The target was a bacterial protein of the gamma carbonic anhydrase family.

Target sequence: MILKFKEFYPKIDPSAWIAPSADLIGNIEIGEDSSIWFGCVIRSDINEVKIGKNTNIQDLSCIHTDTNSKTIIGNNVTVGHKVMLHGCIIEDNCLIGMSATILDNAVIGEGSIVGANSLVTAGKVFPPRSMIMGSPAKVVKQLSQEDVDKLIAHAGRYVEYKNEYR

Starting minibinder sequence: GRQVSPSMTSEQKIREAAELMARNSSFPAVLEGDDNPAGADSNASPEEKAERREEAEYLFQLLRAMDLDELIVLFAGDEDALRRKR

Backbone model:
């Protein structure tokens, strides 16, 4: 269900796909070829949510904001199933493992992986091409550009997968 | 301690890593000497703390030994990544 909140109605690129069971509320922008999968809730009633292009938000994920914390998700990002994103920045070419939680003002640098079930606490800033894991999360190793190319390709496959549902 | 064998298959590494992750969500802090991260288990015996450290060390070795295709399967469930690796 796509809902207005105050003067804000979600702005969704025509090429994007929103699953029928997803709920999108308020000040949301979703870019080209991105997809929001089944049972997701994106509620932008306090601040804004921006999602770039070729990005997939997988089933049952929740995105919210806070008074001083936008949620910004870049291009070619994979957000795994049942992820909680609350007021954070996820730069381009990242993969957020299923069931991870990322809190206010945390920054996941370009080309990074957050491991499944990790907790990224508020304000943590991780450099580009980091493998980030744990509760609380820390850098486990650095990724190569070849690794980042694979992350981009993975997001690209979800662009094709969502086209099968359109 | 326990060592990652060069002969382990991708499926073996993924299975063992997933099991260890389930037991060791705080493993990075355990490796840094925080044997009670976030106050989660204030009653652990010395034997239980030592086992947790050994598992954390092995999990760290496993994760560093995995390539990206294996990590995508572990974190996102994409078995097609293993087929692309082959």

All structures and binding changes described here were computed rather than measured, and reflect how a predictive model rated each variant's interface.

The first step introduced Leu68Tyr into helix 4 of the starting design, the initial template, and was predicted to weaken binding severely. Leu68 had rested against target Ile113, Asp147, Lys150 and Leu151, whereas the variant could not be placed reliably on the target. The rigid aromatic ring may have fitted this site poorly, and leucine was retained.

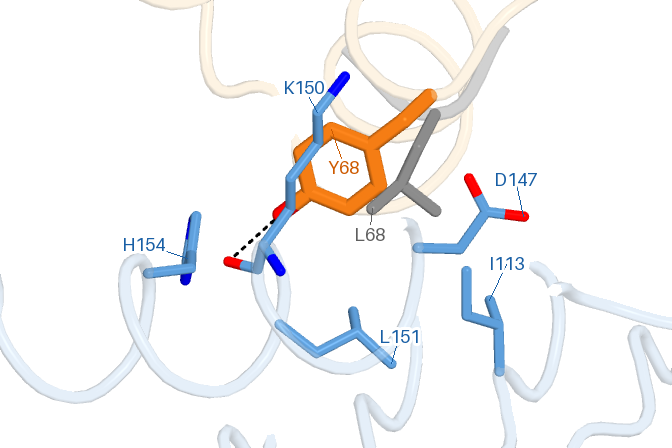
Leu68Tyr, with the old side chain in gray, the new one in orange, and target residues including Ile113, Lys150 and Leu151 in blue. Throughout, dashed lines are the polar contacts of just the one model drawn; the text goes by what most predictions agree on, which may be fewer bonds.

Ala76Trp, in the same helix, was strongly disfavored by the calculation and was discarded. The alanine had touched target Leu95, but with tryptophan no dependable binding mode emerged. Although a leucine is a suitable partner for nonpolar groups, the indole was probably too large for the available space.

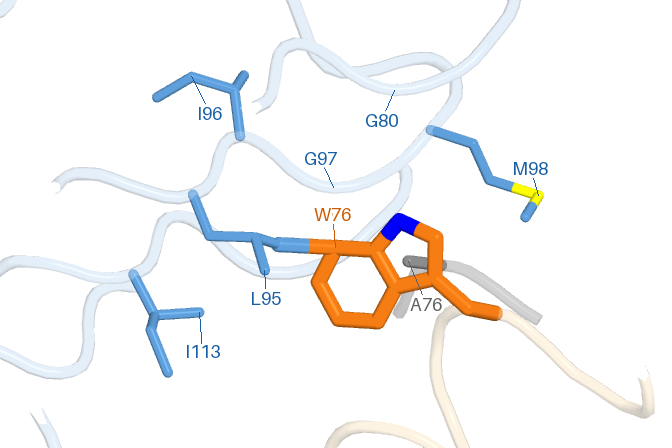
Ala76Trp beside target Leu95, Gly97 and Met98.

Leu74Gln, also in helix 4, scored far below the template and was dropped. Leu74 had only grazed target Ala116, so direct contacts did not explain why the modelled complex became uncertain. The leucine may instead have supported the binder's own fold.

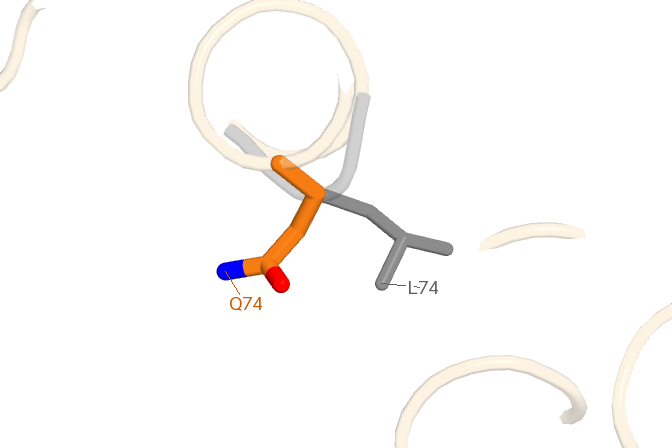
Leu74Gln, with no target residue near enough to be drawn.

Leu71Trp in helix 4 and Asp78Tyr in the following loop were together computed to be highly unfavorable. Leu71 had lain against target Met131, and Asp78 had contacted and hydrogen-bonded to target His154. The variant had no reliable placement. Either enlarged side chain could have crowded the interface, and neither was kept.

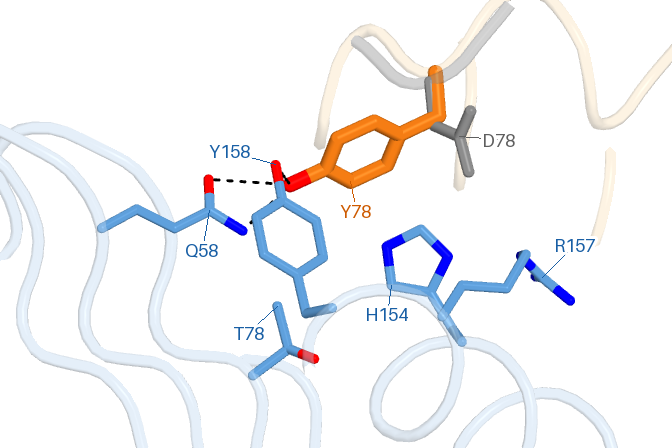
Asp78Tyr near target His154, Arg157 and Tyr158.

The next step paired Arg64Ala in helix 3 with Phe75Leu in helix 4 and was predicted to impair binding greatly, leaving the template unchanged. Arg64 had merely brushed target Val140 and Lys141. Phe75, by contrast, had covered target Ile113, Gly115, Ala116, Met131 and Met133 while forming a main-chain hydrogen bond with Met98. Loss of this broad ring was a plausible reason why no convincing complex was obtained, although the mutations were not separated.

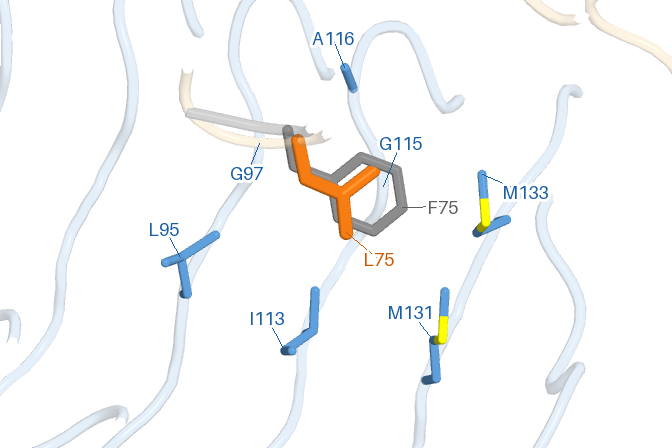
Phe75Leu among target Ile113, Gly115, Ala116, Met131 and Met133.

Ala76Leu in helix 4 was predicted to strengthen binding, and the variant became the template. Like alanine, the leucine contacted target Leu95. With the partner unchanged, the gain probably came from fuller nonpolar packing in a space that could hold leucine but not tryptophan.

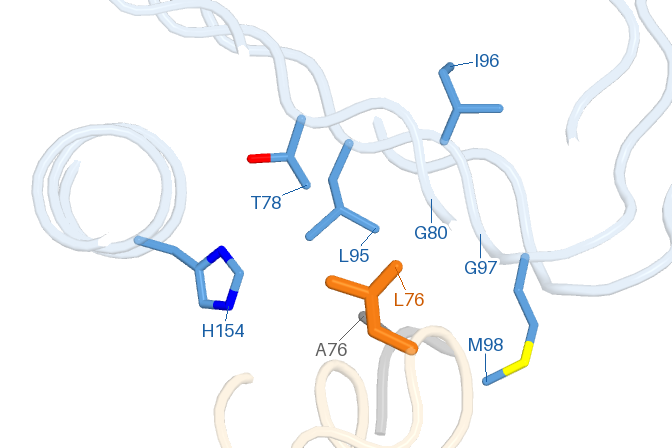
Ala76Leu beside target Thr78, Leu95 and Gly97.

Ser25Ala, in the loop before helix 2, scored about level with the new template and was not adopted. The main-chain hydrogen bond to target Ser135 gave way to a marginal contact, suggesting that neither this bond nor the binder's serine hydroxyl contributed much here.

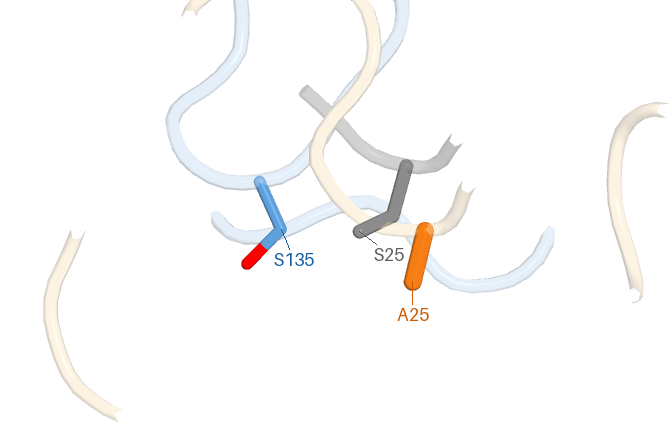
Ser25Ala next to target Ser135.

Pro28Lys in helix 2, combined with Leu63Glu in helix 3, was heavily disfavored by the calculation and was set aside. Pro28 had met target Gly134 and Lys138, whereas the lysine found no stable partner. Glu63 still reached target Met133 but lost the contact with Met131 and the backbone hydrogen bond to Lys141. Binder Leu76 gained a contact with target Thr78, but binder Met21 left target Met133, and binder Ser25 and Ser26 lost their hydrogen bonds to target Ser135. A charge beside the methionines, or one lysine near another, may have displaced this side of the binder.

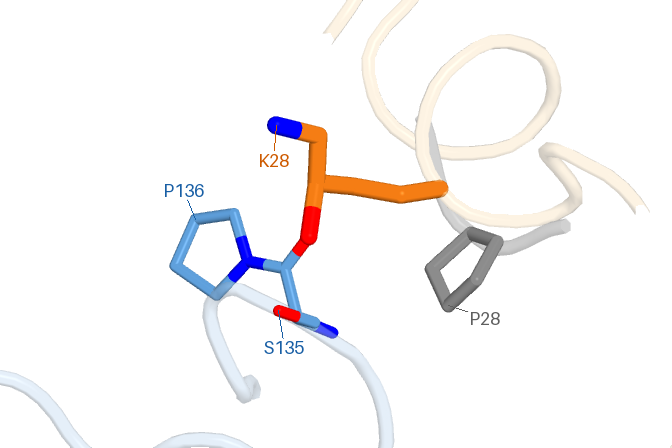
Pro28Lys near target Ser135 and Pro136, with the old binder superimposed on the new pose.

Leu68Arg in helix 4 scored far below the template and was rejected. The leucine's contacts with target Asp147, Lys150 and Leu151 were replaced by no trustworthy arrangement, even though arginine could in principle pair with the aspartate. Together with the tyrosine result, this suggested a preference for a compact aliphatic side chain.

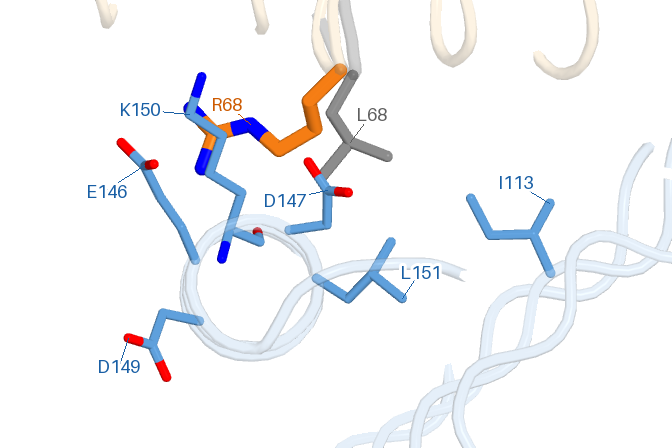
Leu68Arg near target Asp147, Lys150 and Leu151, with the variant superimposed on the template's pose.

Phe75Ile, made alone in helix 4, was predicted to weaken binding sharply, so phenylalanine stayed. Without the ring spanning target Ile113, Gly115, Ala116, Met131 and Met133, the binder's position became uncertain. Hydrophobicity alone appeared insufficient, perhaps because a shorter, branched side chain could not cover the same surface.

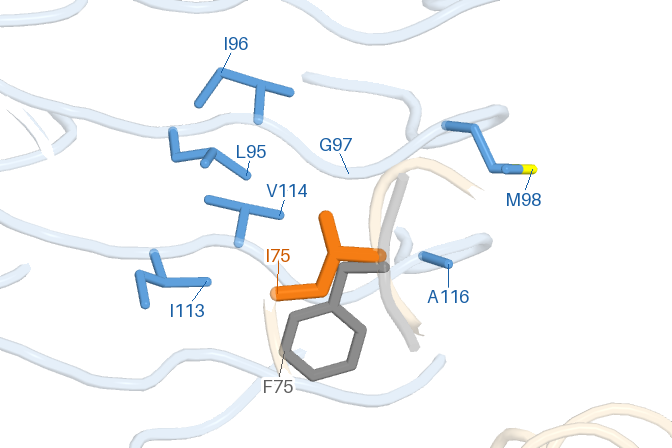
Phe75Ile among target Leu95, Met98, Ile113 and Ala116.

The loop mutations Ser25Pro and Ala38Pro were jointly computed to be favorable, and both entered the template. Pro25 preserved the main-chain hydrogen bond with target Ser135, while Pro38 settled against target Pro136, where alanine had made no lasting contact. The added packing or proline's stiffening of the loops could have been responsible, and neither mutation could be credited alone.

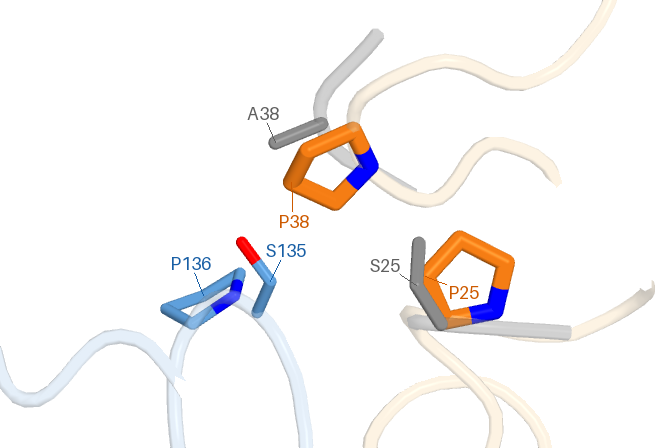
Ser25Pro and Ala38Pro with target Ser135 and Pro136.

Phe27His in helix 2 and Leu63Arg in helix 3 were together predicted to impair binding severely and were not retained. Phe27 had lain on target Met133 and Val140, but histidine held no consistent contact. Arg63 kept target Met133 and lost Met131. Binder Ser26 also lost its bond to target Ser135, and binder Pro28 left target Gly134 and Lys138. New contacts from binder Ile72 and Leu76 to target Leu95 and Thr78, respectively, did not compensate. As with Glu63, polar groups seemed ill suited to the methionine surface.

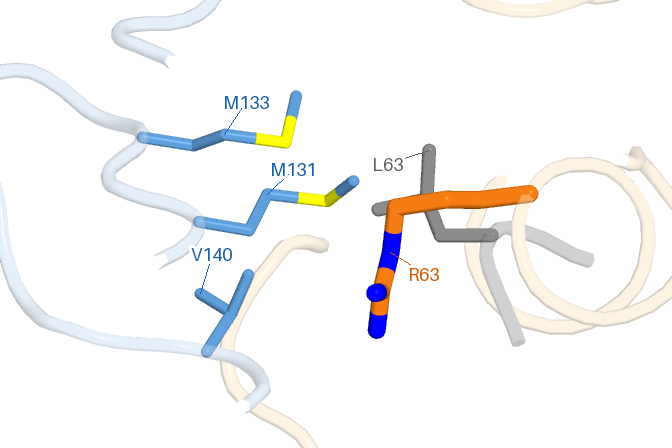
Leu63Arg facing target Met131, Met133 and Val140.

Phe60Val in helix 3 was computed to be roughly neutral, and the template kept phenylalanine. Binder positions 60 and 28 both lost their packing against target Val140, while binder Arg64 gained a hydrogen bond to its backbone. Either these changes offset one another or the ring contributed little.

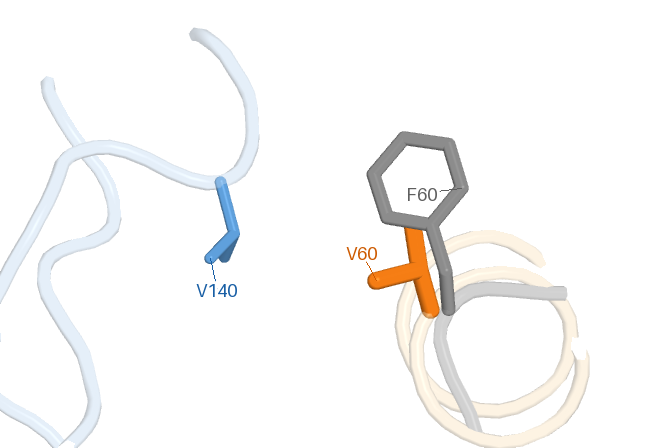
Phe60Val beside target Val140.

Combining Ala29Trp in helix 2 with Leu76Tyr in helix 4 was strongly disfavored by the calculation, and both were dropped. Ala29 had scarcely reached target Lys138, while Leu76 had contacted target Leu95 and Gly97. The variant yielded no well-defined complex. Crowding at position 76 would agree with the earlier tryptophan result, although Trp29 may also have interfered.

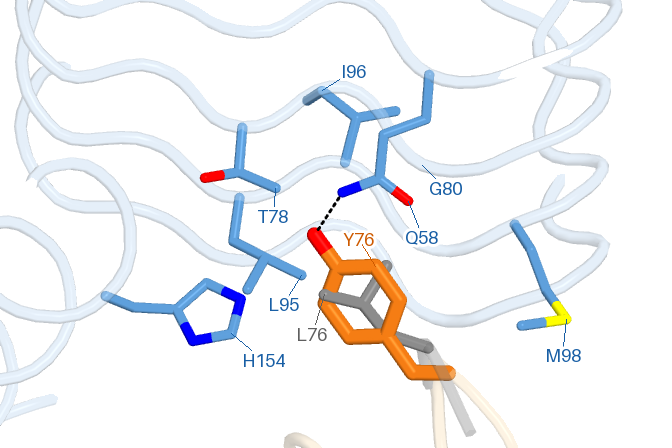
Leu76Tyr among target Thr78, Leu95, Met98 and His154.

Leu74Thr with Phe75Met, both in helix 4, scored below the template and was not carried forward. Thr74 remained peripheral, skimming target Met98 and Ala116. Met75 kept the main-chain bond to target Met98 and the contacts with Gly115, Ala116 and Met133, but exchanged Ile113 for Leu95. Binder Ile72 additionally reached target Leu95 and Leu151, and binder Leu76 reached target Thr78. The flexible methionine may have partly replaced the ring, though any cost could not be separated from that of Thr74.

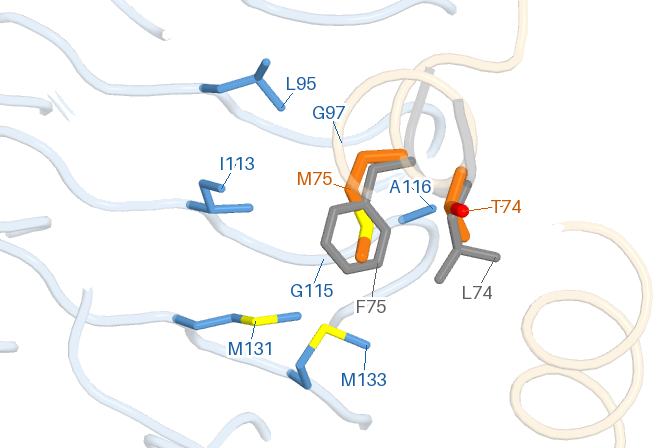
Leu74Thr and Phe75Met near target Leu95, Ile113, Ala116 and Met133.

Pro25Tyr, in the loop before helix 2, was predicted to weaken binding, and proline was kept. The tyrosine lost the bond to target Ser135 and made no persistent contact. Binder Pro28 left target Val140, although binder Leu63 regained its backbone bond to target Lys141. Since alanine had lost the same Ser135 bond without penalty, tyrosine's bulk or the loss of proline's rigidity was the likelier cause.

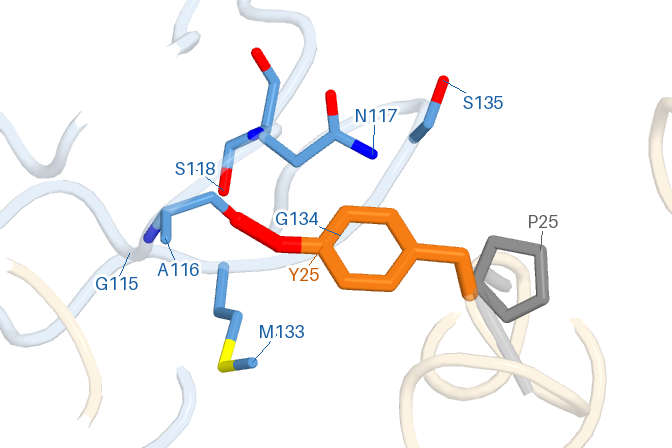
Pro25Tyr near target Asn117, Gly134 and Ser135.

Arg64Gln in helix 3 was predicted to improve binding and was incorporated into the template. Whereas arginine had only brushed target Lys141, glutamine packed against it and hydrogen-bonded to the backbone of target Val140. The backbones of binder Leu63 and Met66 also regained hydrogen bonds to target Lys141. Replacing a positive charge with a neutral amide probably let that lysine settle against the end of the helix.

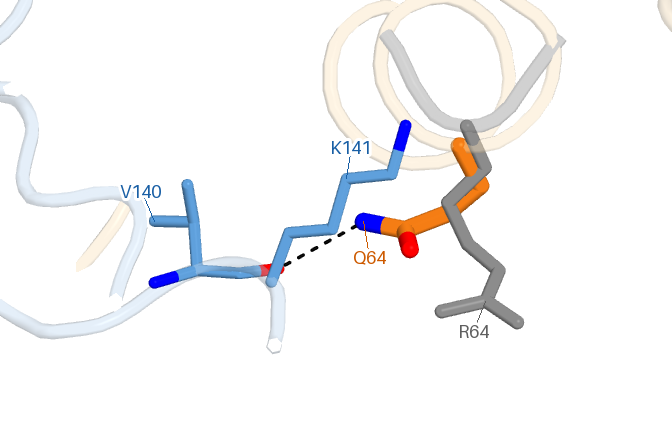
Arg64Gln beside target Val140 and Lys141.

The best design overall carried Ser25Pro, Ala38Pro, Arg64Gln and Ala76Leu. It scored far above the starting design, and its interface was predicted with confidence.

Final sequence: GRQVSPSMTSEQKIREAAELMARNPSFPAVLEGDDNPPGADSNASPEEKAERREEAEYLFQLLQAMDLDELIVLFLGDEDALRRKR

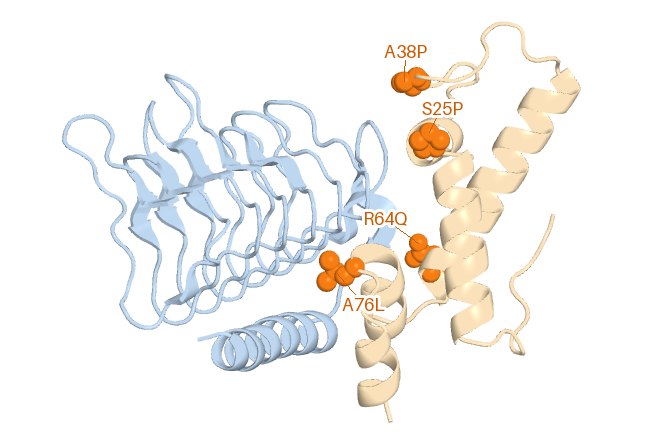
The final complex, with the target in pale blue, the binder in pale orange, and side chains that differ from the start as orange spheres.

Overall, the predictions favored a binder that covered the target's nonpolar surface with closely fitted side chains. In helix 4, this meant phenylalanine at position 75 over target Ile113, Gly115, Ala116, Met131 and Met133, leucine at 68 against target Leu151, and leucine at 76 against target Leu95. Leucine was also preferred at 74 despite its minimal contact. Binder Phe27, Pro28, Leu63 and Leu71 extended the packing across the target segment from Met131 to Val140, although each was varied only alongside another mutation.

Around this core, the calculations favored a neutral hydrogen-bonding glutamine at binder position 64 and the prolines at 25 and 38 taken together, while position 60 tolerated valine. They argued against tyrosine or arginine at 68, large aromatics at 25 or 76, branched aliphatic replacements for Phe75, and, on the evidence of paired mutations, charged or polar side chains facing target Met131 and Met133.